Antibody Fv mutations against Halobacillus salinus ubiquitin

The target is ubiquitin from Halobacillus salinus: MYIQVTVDLKHYNQDEIDLRLSDHTTISRLIDLAFQVQEVANKPRDGGWVKIANKRIVCNGSDTLESGGVTSGDRIEIL

The starting Fv, numbered sequentially along each chain: VH: EVQLQQSGTVLARPGTSVKMSCKASGYVFTSGHMHWVKQRPGQGLEWIGSILPSEGIANYKQKFKGKAKLTAVTSASTAYMEVNSLTNEDSAVYYCTRSDGGIIGAYWGQGTLVTVSA VL: DIQMTQTTSSLSASLGDRVTIGCRASQDIRNYLNWYQQKPDGAVRLLIYYASNLQSGVPSRFSGSGSGTHFSLTISNLEQEDIGTYFCHQGWSTPRTFGSGTKLEIK

Predicted structure:
């Protein structure tokens, strides 16, 4: 099932982006895609941690969007 | 021999749209971003945005969101930019330029001149 | 947005001269600074990437230096073909931004 999320890259000095992804996508893959899209100069931190800001949930890179409880409209802050 | 061949000069009326192209050769089109840059007469360079052709995802400078639309057709190795609701302020040379290994602006097209007049 | 400042808008020099063009960033961009040359006919090419690396095919009389917020492009043994406008550019954050350009003329 495809969902639409906002990815917040403020810790990496980039504008936020909106992505439409399968909810089977891993958090690690979401981070890689966001960094690729924005041509981020520095590398993401190990572990692939994100915060689902509107739900106050933290997930790591091995979770899927679905297993992390991510739904359309969520805001994902890459830590 | 990377080459970026841009479409020809456009003479347009205010309120219309223009779609210009950037055909790439000499490299794997999906391997890096295509950026678009605006230069008004006698002025400097202004970044419009970029597209990642492998994903079809574009990013824009805020002032160009809704004004410019970036697309790519990977089977034709061609990136496109459409600029809508043209005004005199859109009269400029528009360049495409590609990233190579994270290096923005590694290769440039020759530019497309757009002139908007009544 | 990161502002890129080139305080010298035009520069006039003689053949064989050494010229230096400066560029300042409004915040630390590490070494993510490129230099581009725009010829009078409008053609643009990359000269220097990551502050100091010479692009393939660019003459070795071009060199770049600096990091953080202060950068410079140096052209030694100025030649007629070096006429044009030189732009710095930051690749550190979005939106990507250019300096206003420094036009180089030969006396």
């Amino acid at each position: 099932m495809y969902i639409q999320v906002t990815v917040d890259l403020k810790h990496y000095n980039q504008d936020e982006i909106d992505l439409r992804l399968s909810d089977h996508t891993t958090i690690s893959r979401l981070i890689d895609l966001a960094f690729q899209v924005q041509e981020v100069a520095n590398k993401p931190r190990d572990g692939g941690w994100v915060k689902i800001a509107n739900k106050r949930i933290v997930c790591n890179g091995s979770d899927t969007l679905e297993s992390g409880g991510v739904t359309s409209g969520d805001r994902i802050e890459i830590l | 021999e990377v080459q970026l061949q841009q479409s020809g000069t456009v003479l347009a009326r205010p309120g219309t749209s223009v779609k210009m192209s950037c055909k790439a050769s000499g490299y794997v089109f999906t391997s890096g971003h295509m950026h678009w840059v605006k230069q008004r007469p006698g002025q400097g360079l202004e970044w419009i945005g970029s597209i990642l052709p492998s994903e079809g995802i574009a990013n824009y400078k805020q002032k160009f969101k809704g004004k410019a639309k970036l697309t790519a057709v990977t089977s034709a190795s061609t990136a496109y930019m459409e600029v809508n609701s043209l005004t005199n302020e859109d009269s400029a040379v528009y360049y495409c330029t590609r990233s190579d290994g994270g290096i923005i602006g590694a290769y440039w097209g020759q530019g497309t001149l757009v002139t908007v007049s009544a | 947005d990161i502002q890129m400042t080139q305080t010298t808008s035009s520069l006039s020099a003689s053949l064989g001269d050494r010229v230096t063009i400066g560029c300042r960033a409004s915040q630390d961009i590490r070494n993510y600074l490129n230099w581009y040359q725009q010829k009078p006919d409008g053609a643009v090419r990359l000269l220097i990437y990551y502050a100091s690396n010479l692009q393939s095919g660019v003459p070795s009389r071009f060199s770049g230096s600096g990091s953080g917020t202060h950068f410079s492009l140096t052209i030694s043994n100025l030649e007629q073909e070096d006429i044009g406008t030189y732009f710095c550019h930051q690749g550190w954050s979005t939106p990507r931004t250019f300096g206003s350009g420094t036009k180089l003329e030969i006396k």

All structures and binding changes here come from computational prediction rather than lab measurement.

1. Predicted binding after light W92Y is about the same. In CDR-L3, Trp92 rests against the target's Ala41 and Asn42 and makes a backbone hydrogen bond to its Gln14. Tyrosine keeps that bond but trades the other contacts for packing and a hydrogen bond with the target's Asn13. The exchange looks even, and the starting design remains the running best.

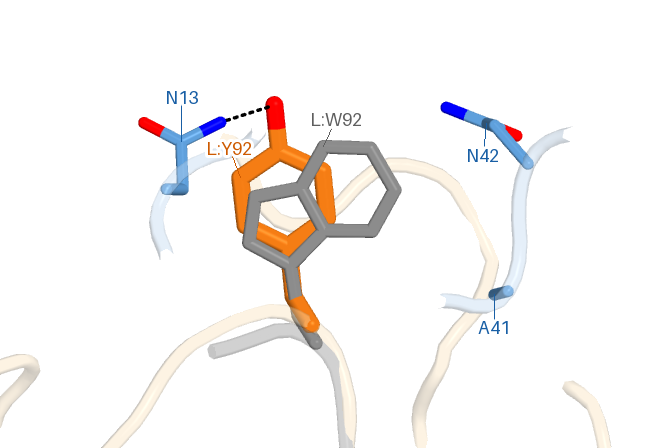
Light W92Y near the target's Asn13, Ala41 and Asn42, with the old side chain gray, the new one orange and target residues blue. Only one of the repeated predictions is pictured each time, with dashes for its possible hydrogen bonds; the text goes by what most predictions agree on, which may be fewer bonds.

2. The predicted effect of heavy H33F + E55D on binding is severely detrimental. His33 in CDR-H1 hydrogen-bonds to the backbone of the target's Gln36 and Val37, while Glu55 in CDR-H2 forms a salt bridge with its Arg29. Phenylalanine cannot make those hydrogen bonds, and aspartate has a shorter reach. Either could matter, but the variant has no reliable docked structure to inspect.

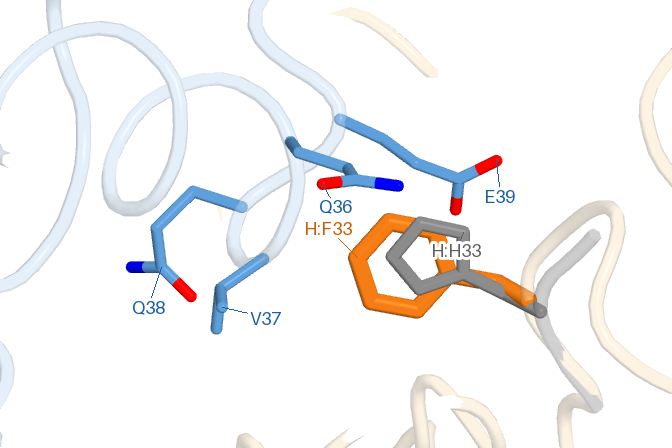
Heavy H33F, laid onto the earlier design's pose, beside the target's Gln36, Val37, Gln38 and Glu39.

3. In the presence of light G91D, modelled binding to the target appears greatly diminished. Gly91 in CDR-L3 only grazes the target's Ala41, and the aspartate variant cannot be placed with confidence. So little contact does not explain the loss. The loop may need glycine's small size or backbone freedom, or may tolerate a charge poorly here.

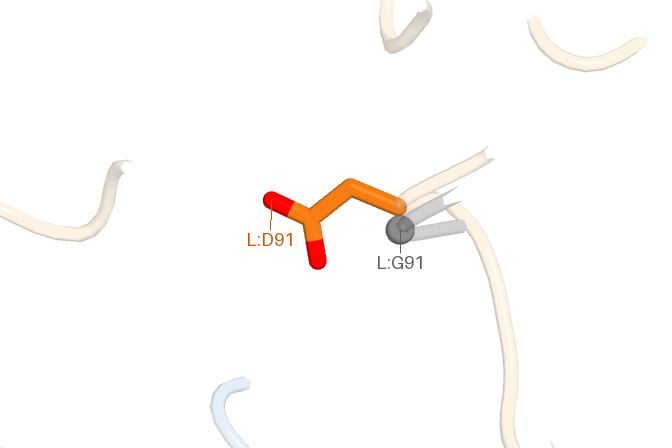
Light G91D, with no target residue close enough to be drawn.

4. Predicted binding to the target after heavy L52E + light W92Y: sharply reduced. Leu52 in CDR-H2 lies against the target's helical Gln36 and Val37, and the variant's binding mode is uncertain. Since light W92Y alone is neutral, suspicion falls on the glutamate, which probably puts a charge where a nonpolar contact is needed.

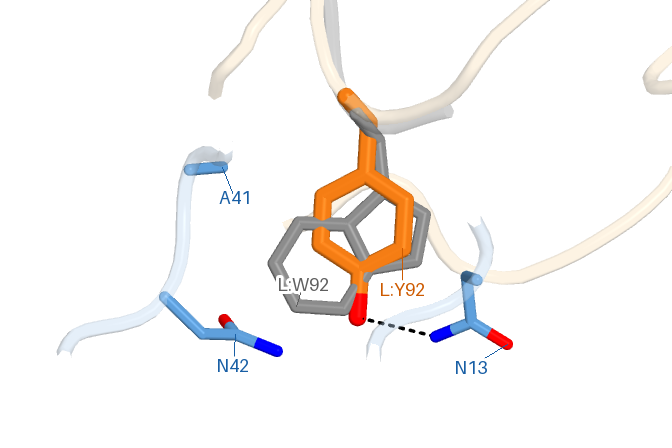
Light W92Y in the double mutant, near the target's Asn13, Ala41 and Asn42.

5. If heavy H33G + light R96K is made, the binder is expected to bind the target far worse. Glycine removes the heavy-chain side chain that bonds to the target's Gln36 and Val37 backbone. In CDR-L3, Arg96 bonds to the backbone of the target's Gln38 and Glu39, and lysine keeps its charge but loses the broad guanidinium group that can span two acceptors. No dependable complex emerges, and the mutations cannot be judged separately.

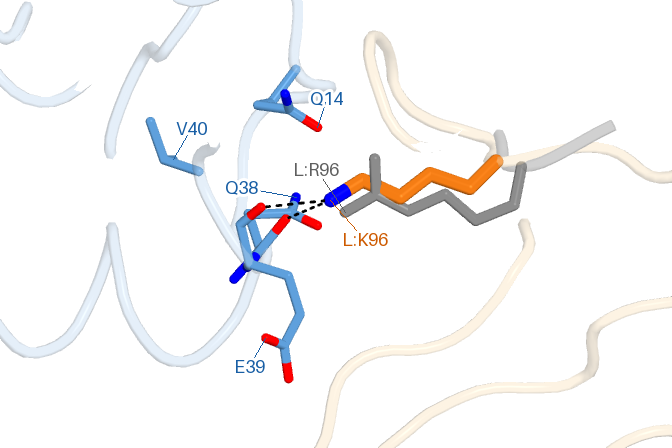
Light R96K with the target's Gln14, Gln38, Glu39 and Val40.

6. In simulations of the complex, the heavy L52Q + I57Y variant is predicted to bind much less favorably than the running best. These CDR-H2 residues cover the target's helix, Leu52 at Gln36 and Val37, and Ile57 at Leu33 and Val37. Added polarity at one and added bulk at the other could each spoil that fit, though the docking is too uncertain to say.

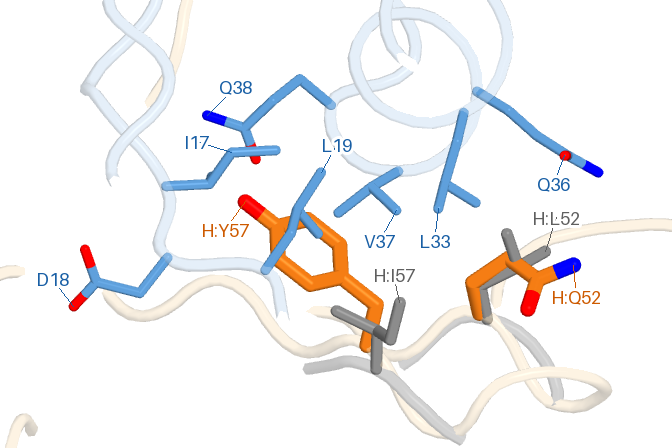
Heavy L52Q + I57Y, laid onto the earlier design's pose, near the target's Leu19, Leu33, Gln36 and Val37.

7. Predicted binding after light S93N is weaker. Ser93 in CDR-L3 sits against the target's loop residue Asn13. Asparagine is also polar but larger, so it may fit less comfortably there. That is only a guess, because the variant does not settle into a trustworthy position.

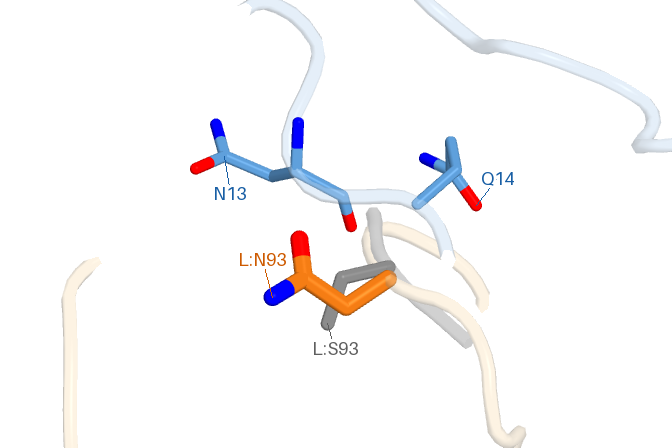
Light S93N beside the target's Asn13 and Gln14.

8. The computed effect of heavy E55Y on binding is favorable. Tyrosine gives up the salt bridge to the target's Arg29 and keeps contact with its Leu33, a nonpolar surface that plausibly suits a ring. Elsewhere, light Trp92 gains contact with the target's Asn13, and light Thr94 now leans on the target's Asp15 instead of hydrogen-bonding to its backbone. The salt bridge is apparently dispensable in this setting, and the variant becomes the running best.

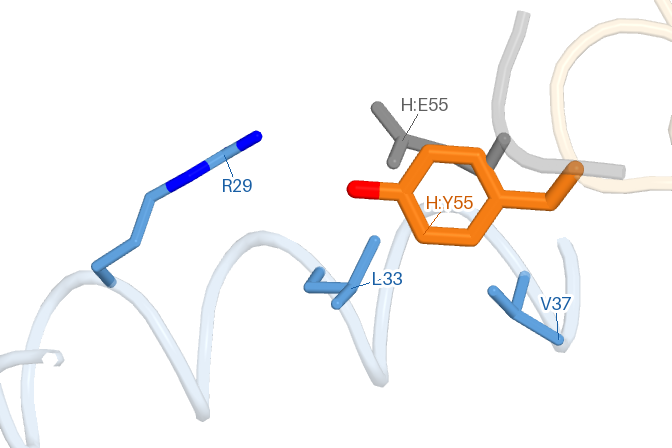
Heavy E55Y with the target's Arg29, Leu33 and Val37.

9. In the presence of heavy I103G, predicted binding appears drastically diminished. Ile103 in CDR-H3 has no persistent contact with the target, so lost contacts do not account for this, and the variant yields no convincing complex. Perhaps the isoleucine supports the loop's shape, which a third consecutive glycine would loosen.

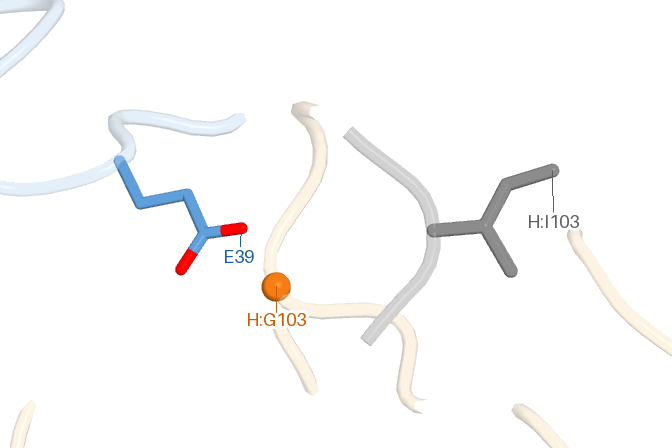
Heavy I103G, laid onto the earlier design's pose, with the target's Glu39.

10. Modelled binding to the target after heavy H33N: improved. Like histidine, asparagine hydrogen-bonds to the backbone of the target's Gln36 and Val37 and touches its Glu39. The smaller side chain may let the neighbors settle closer, as heavy Ile57 now reaches the target's Leu19 and heavy Asn59 rests on its Gln38. Heavy Ile104 loses contact with the target's Glu39, and light Arg96 loses a bond to its Gln14. H33N is carried forward alongside E55Y.

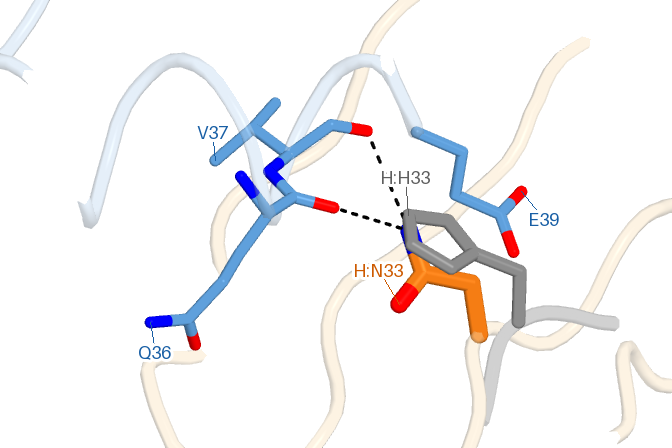
Heavy H33N beside the target's Gln36, Val37 and Glu39.

11. If light W92A is made, the binder is predicted to bind the target about equally well. Alanine loses the ring's contacts with the target's Ala41 and Asn42 but keeps the backbone bond to its Gln14, and light Arg96 regains its own bond to that residue. Together with the tyrosine result, this suggests that the backbone matters more than the side chain here. Trp92 stays.

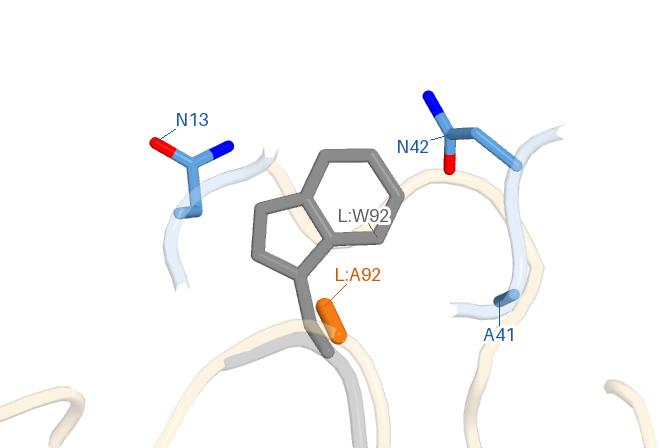
Light W92A near the target's Asn13, Ala41 and Asn42.

12. In simulations, the heavy N59Y variant is predicted to bind more favorably than the running best. Asn59 in CDR-H2 touches and hydrogen-bonds to the target's Gln38. Tyrosine keeps the touch, extends to the target's Ile17 and Asp15, and hydrogen-bonds to the latter. Light Thr94 picks up a bond to the target's Gln38 while losing a backbone bond to its Asn13. A long ring with a polar tip seems well suited to bridging these parts of the target, and N59Y is kept.

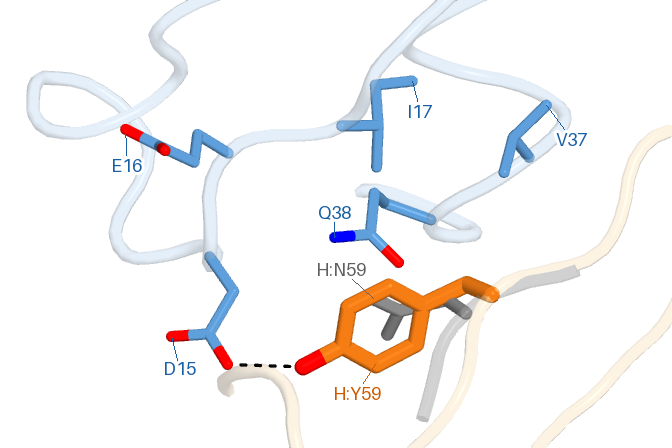
Heavy N59Y with the target's Asp15, Ile17 and Gln38.

13. Predicted binding after heavy N33T + S50F is much weaker. Threonine is shorter than Asn33 and may miss the backbone of the target's Gln36 and Val37. Ser50 in CDR-H2 just brushes the target's Val37, and phenylalanine may be too large for that space. Without a credible docked model, neither mutation can be singled out.

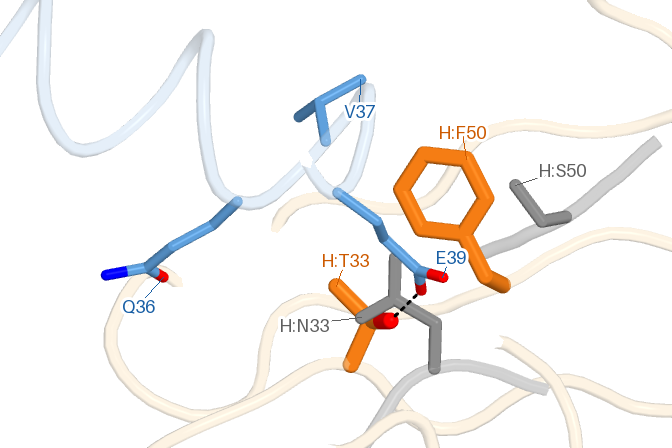
Heavy N33T + S50F near the target's Gln36, Val37 and Glu39.

14. The modelled effect of heavy Y55E + light Y32L on binding is favorable. Heavy Tyr55, which by now hydrogen-bonds to the target's Arg29, reverts to glutamate, restoring the salt bridge and still touching the target's Leu33. In CDR-L1, leucine meets the target's Ala41 as tyrosine did, and light Trp92 gains contact with its Asn42. Both are kept, but neither can take the credit alone, especially as the opposite change at heavy 55 helped earlier.

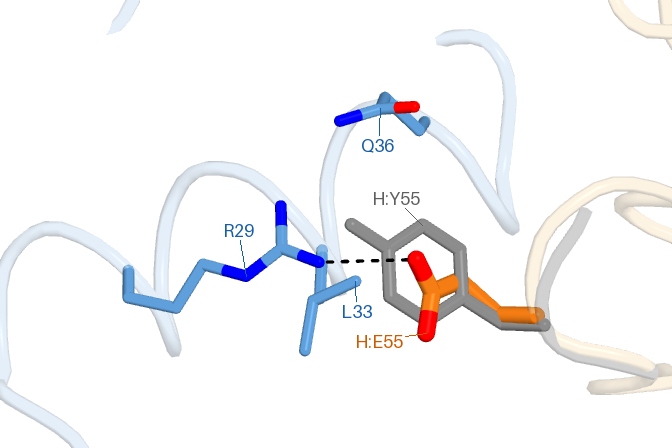
Heavy Y55E with the target's Arg29, Leu33 and Gln36.

15. In the presence of heavy I57L, predicted binding appears essentially unaffected. Leucine keeps isoleucine's contacts with the target's Leu19 and Val37 and adds its Leu21 and Leu33. Light Thr94 and Arg96 gain hydrogen bonds, while light Leu32 loses the target's Ala41 and light Trp92 loses its Asn13. Either aliphatic residue seems to suit this hydrophobic patch, and Ile57 stays.

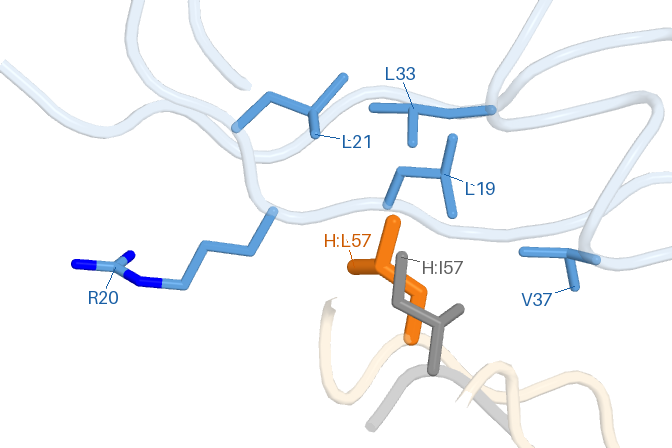
Heavy I57L among the target's Leu19, Leu21, Leu33 and Val37.

16. Computed binding to the target after heavy S99H + light S93Q: greatly reduced. Both serines' hydrogen bonds survive, from heavy 99 in CDR-H3 to the target's Glu39 and from light 93 to its Asn13 backbone. Histidine even adds contact with that glutamate, and light Arg96 gains a bond to the target's Gln14. However, light Leu32 and Trp92 lose contacts with the target's Ala41, Asn13 and Asn42. The larger side chains may push the light chain away, though the contacts hardly explain so large a drop.

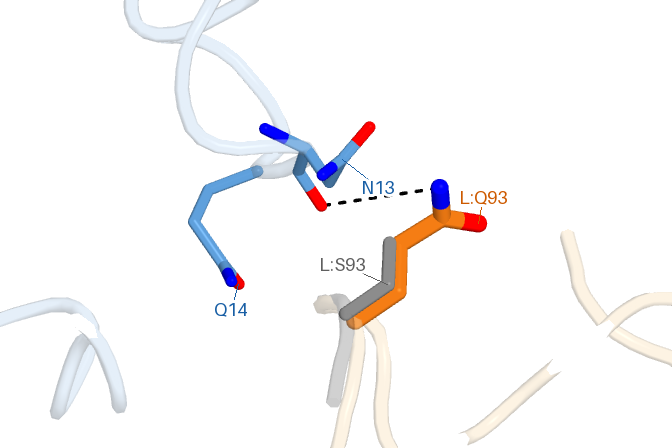
Light S93Q beside the target's Asn13 and Gln14.

The best design overall is variant 14, which differs from the start by heavy H33N + heavy N59Y + light Y32L. It has a confidently modelled interface and is predicted to bind far better than the starting Fv.

Its sequence: VH: EVQLQQSGTVLARPGTSVKMSCKASGYVFTSGNMHWVKQRPGQGLEWIGSILPSEGIAYYKQKFKGKAKLTAVTSASTAYMEVNSLTNEDSAVYYCTRSDGGIIGAYWGQGTLVTVSA VL: DIQMTQTTSSLSASLGDRVTIGCRASQDIRNLLNWYQQKPDGAVRLLIYYASNLQSGVPSRFSGSGSGTHFSLTISNLEQEDIGTYFCHQGWSTPRTFGSGTKLEIK

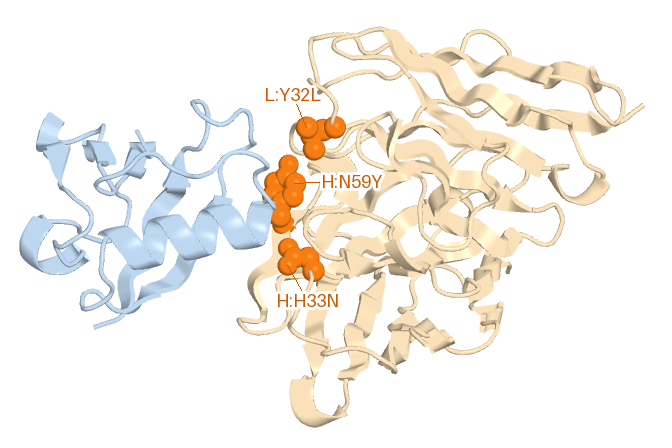
The whole final complex, with the target pale blue, the binder pale orange and the side chains that differ from the start as orange spheres.

For this target, the predictions favor a polar network around its Gln36 to Glu39 stretch. Heavy 33 bonds to the backbone there, with asparagine preferred over histidine. Light Arg96 also holds that backbone, and heavy His35 and Ser99 bond to the target's Glu39. Next to this, aliphatic residues cover the target's Val37 and its surroundings: leucine at heavy 52, and isoleucine or leucine at heavy 57. Heavy 59 does well as a tyrosine reaching the target's Asp15, while heavy 55 can face its Arg29 and Leu33 with glutamate or tyrosine, depending on context.

On the light chain, Trp92, Ser93 and Thr94 hold the target's Asn13 to Asp15 loop, largely through hydrogen bonds involving backbone atoms. Light 92 tolerates very different side chains, and light Leu32 is enough to meet the target's Ala41.

The predictions argue against replacing light Gly91 with aspartate or heavy Ile103 with glycine, although neither has much contact with the target, and against enlarging light Ser93. With less certainty, since the evidence comes from paired mutations, they also disfavor polar residues at heavy 52, bulky rings at heavy 50, 57 or 99, lysine at light 96, and anything at heavy 33 that cannot hydrogen-bond to the target's backbone.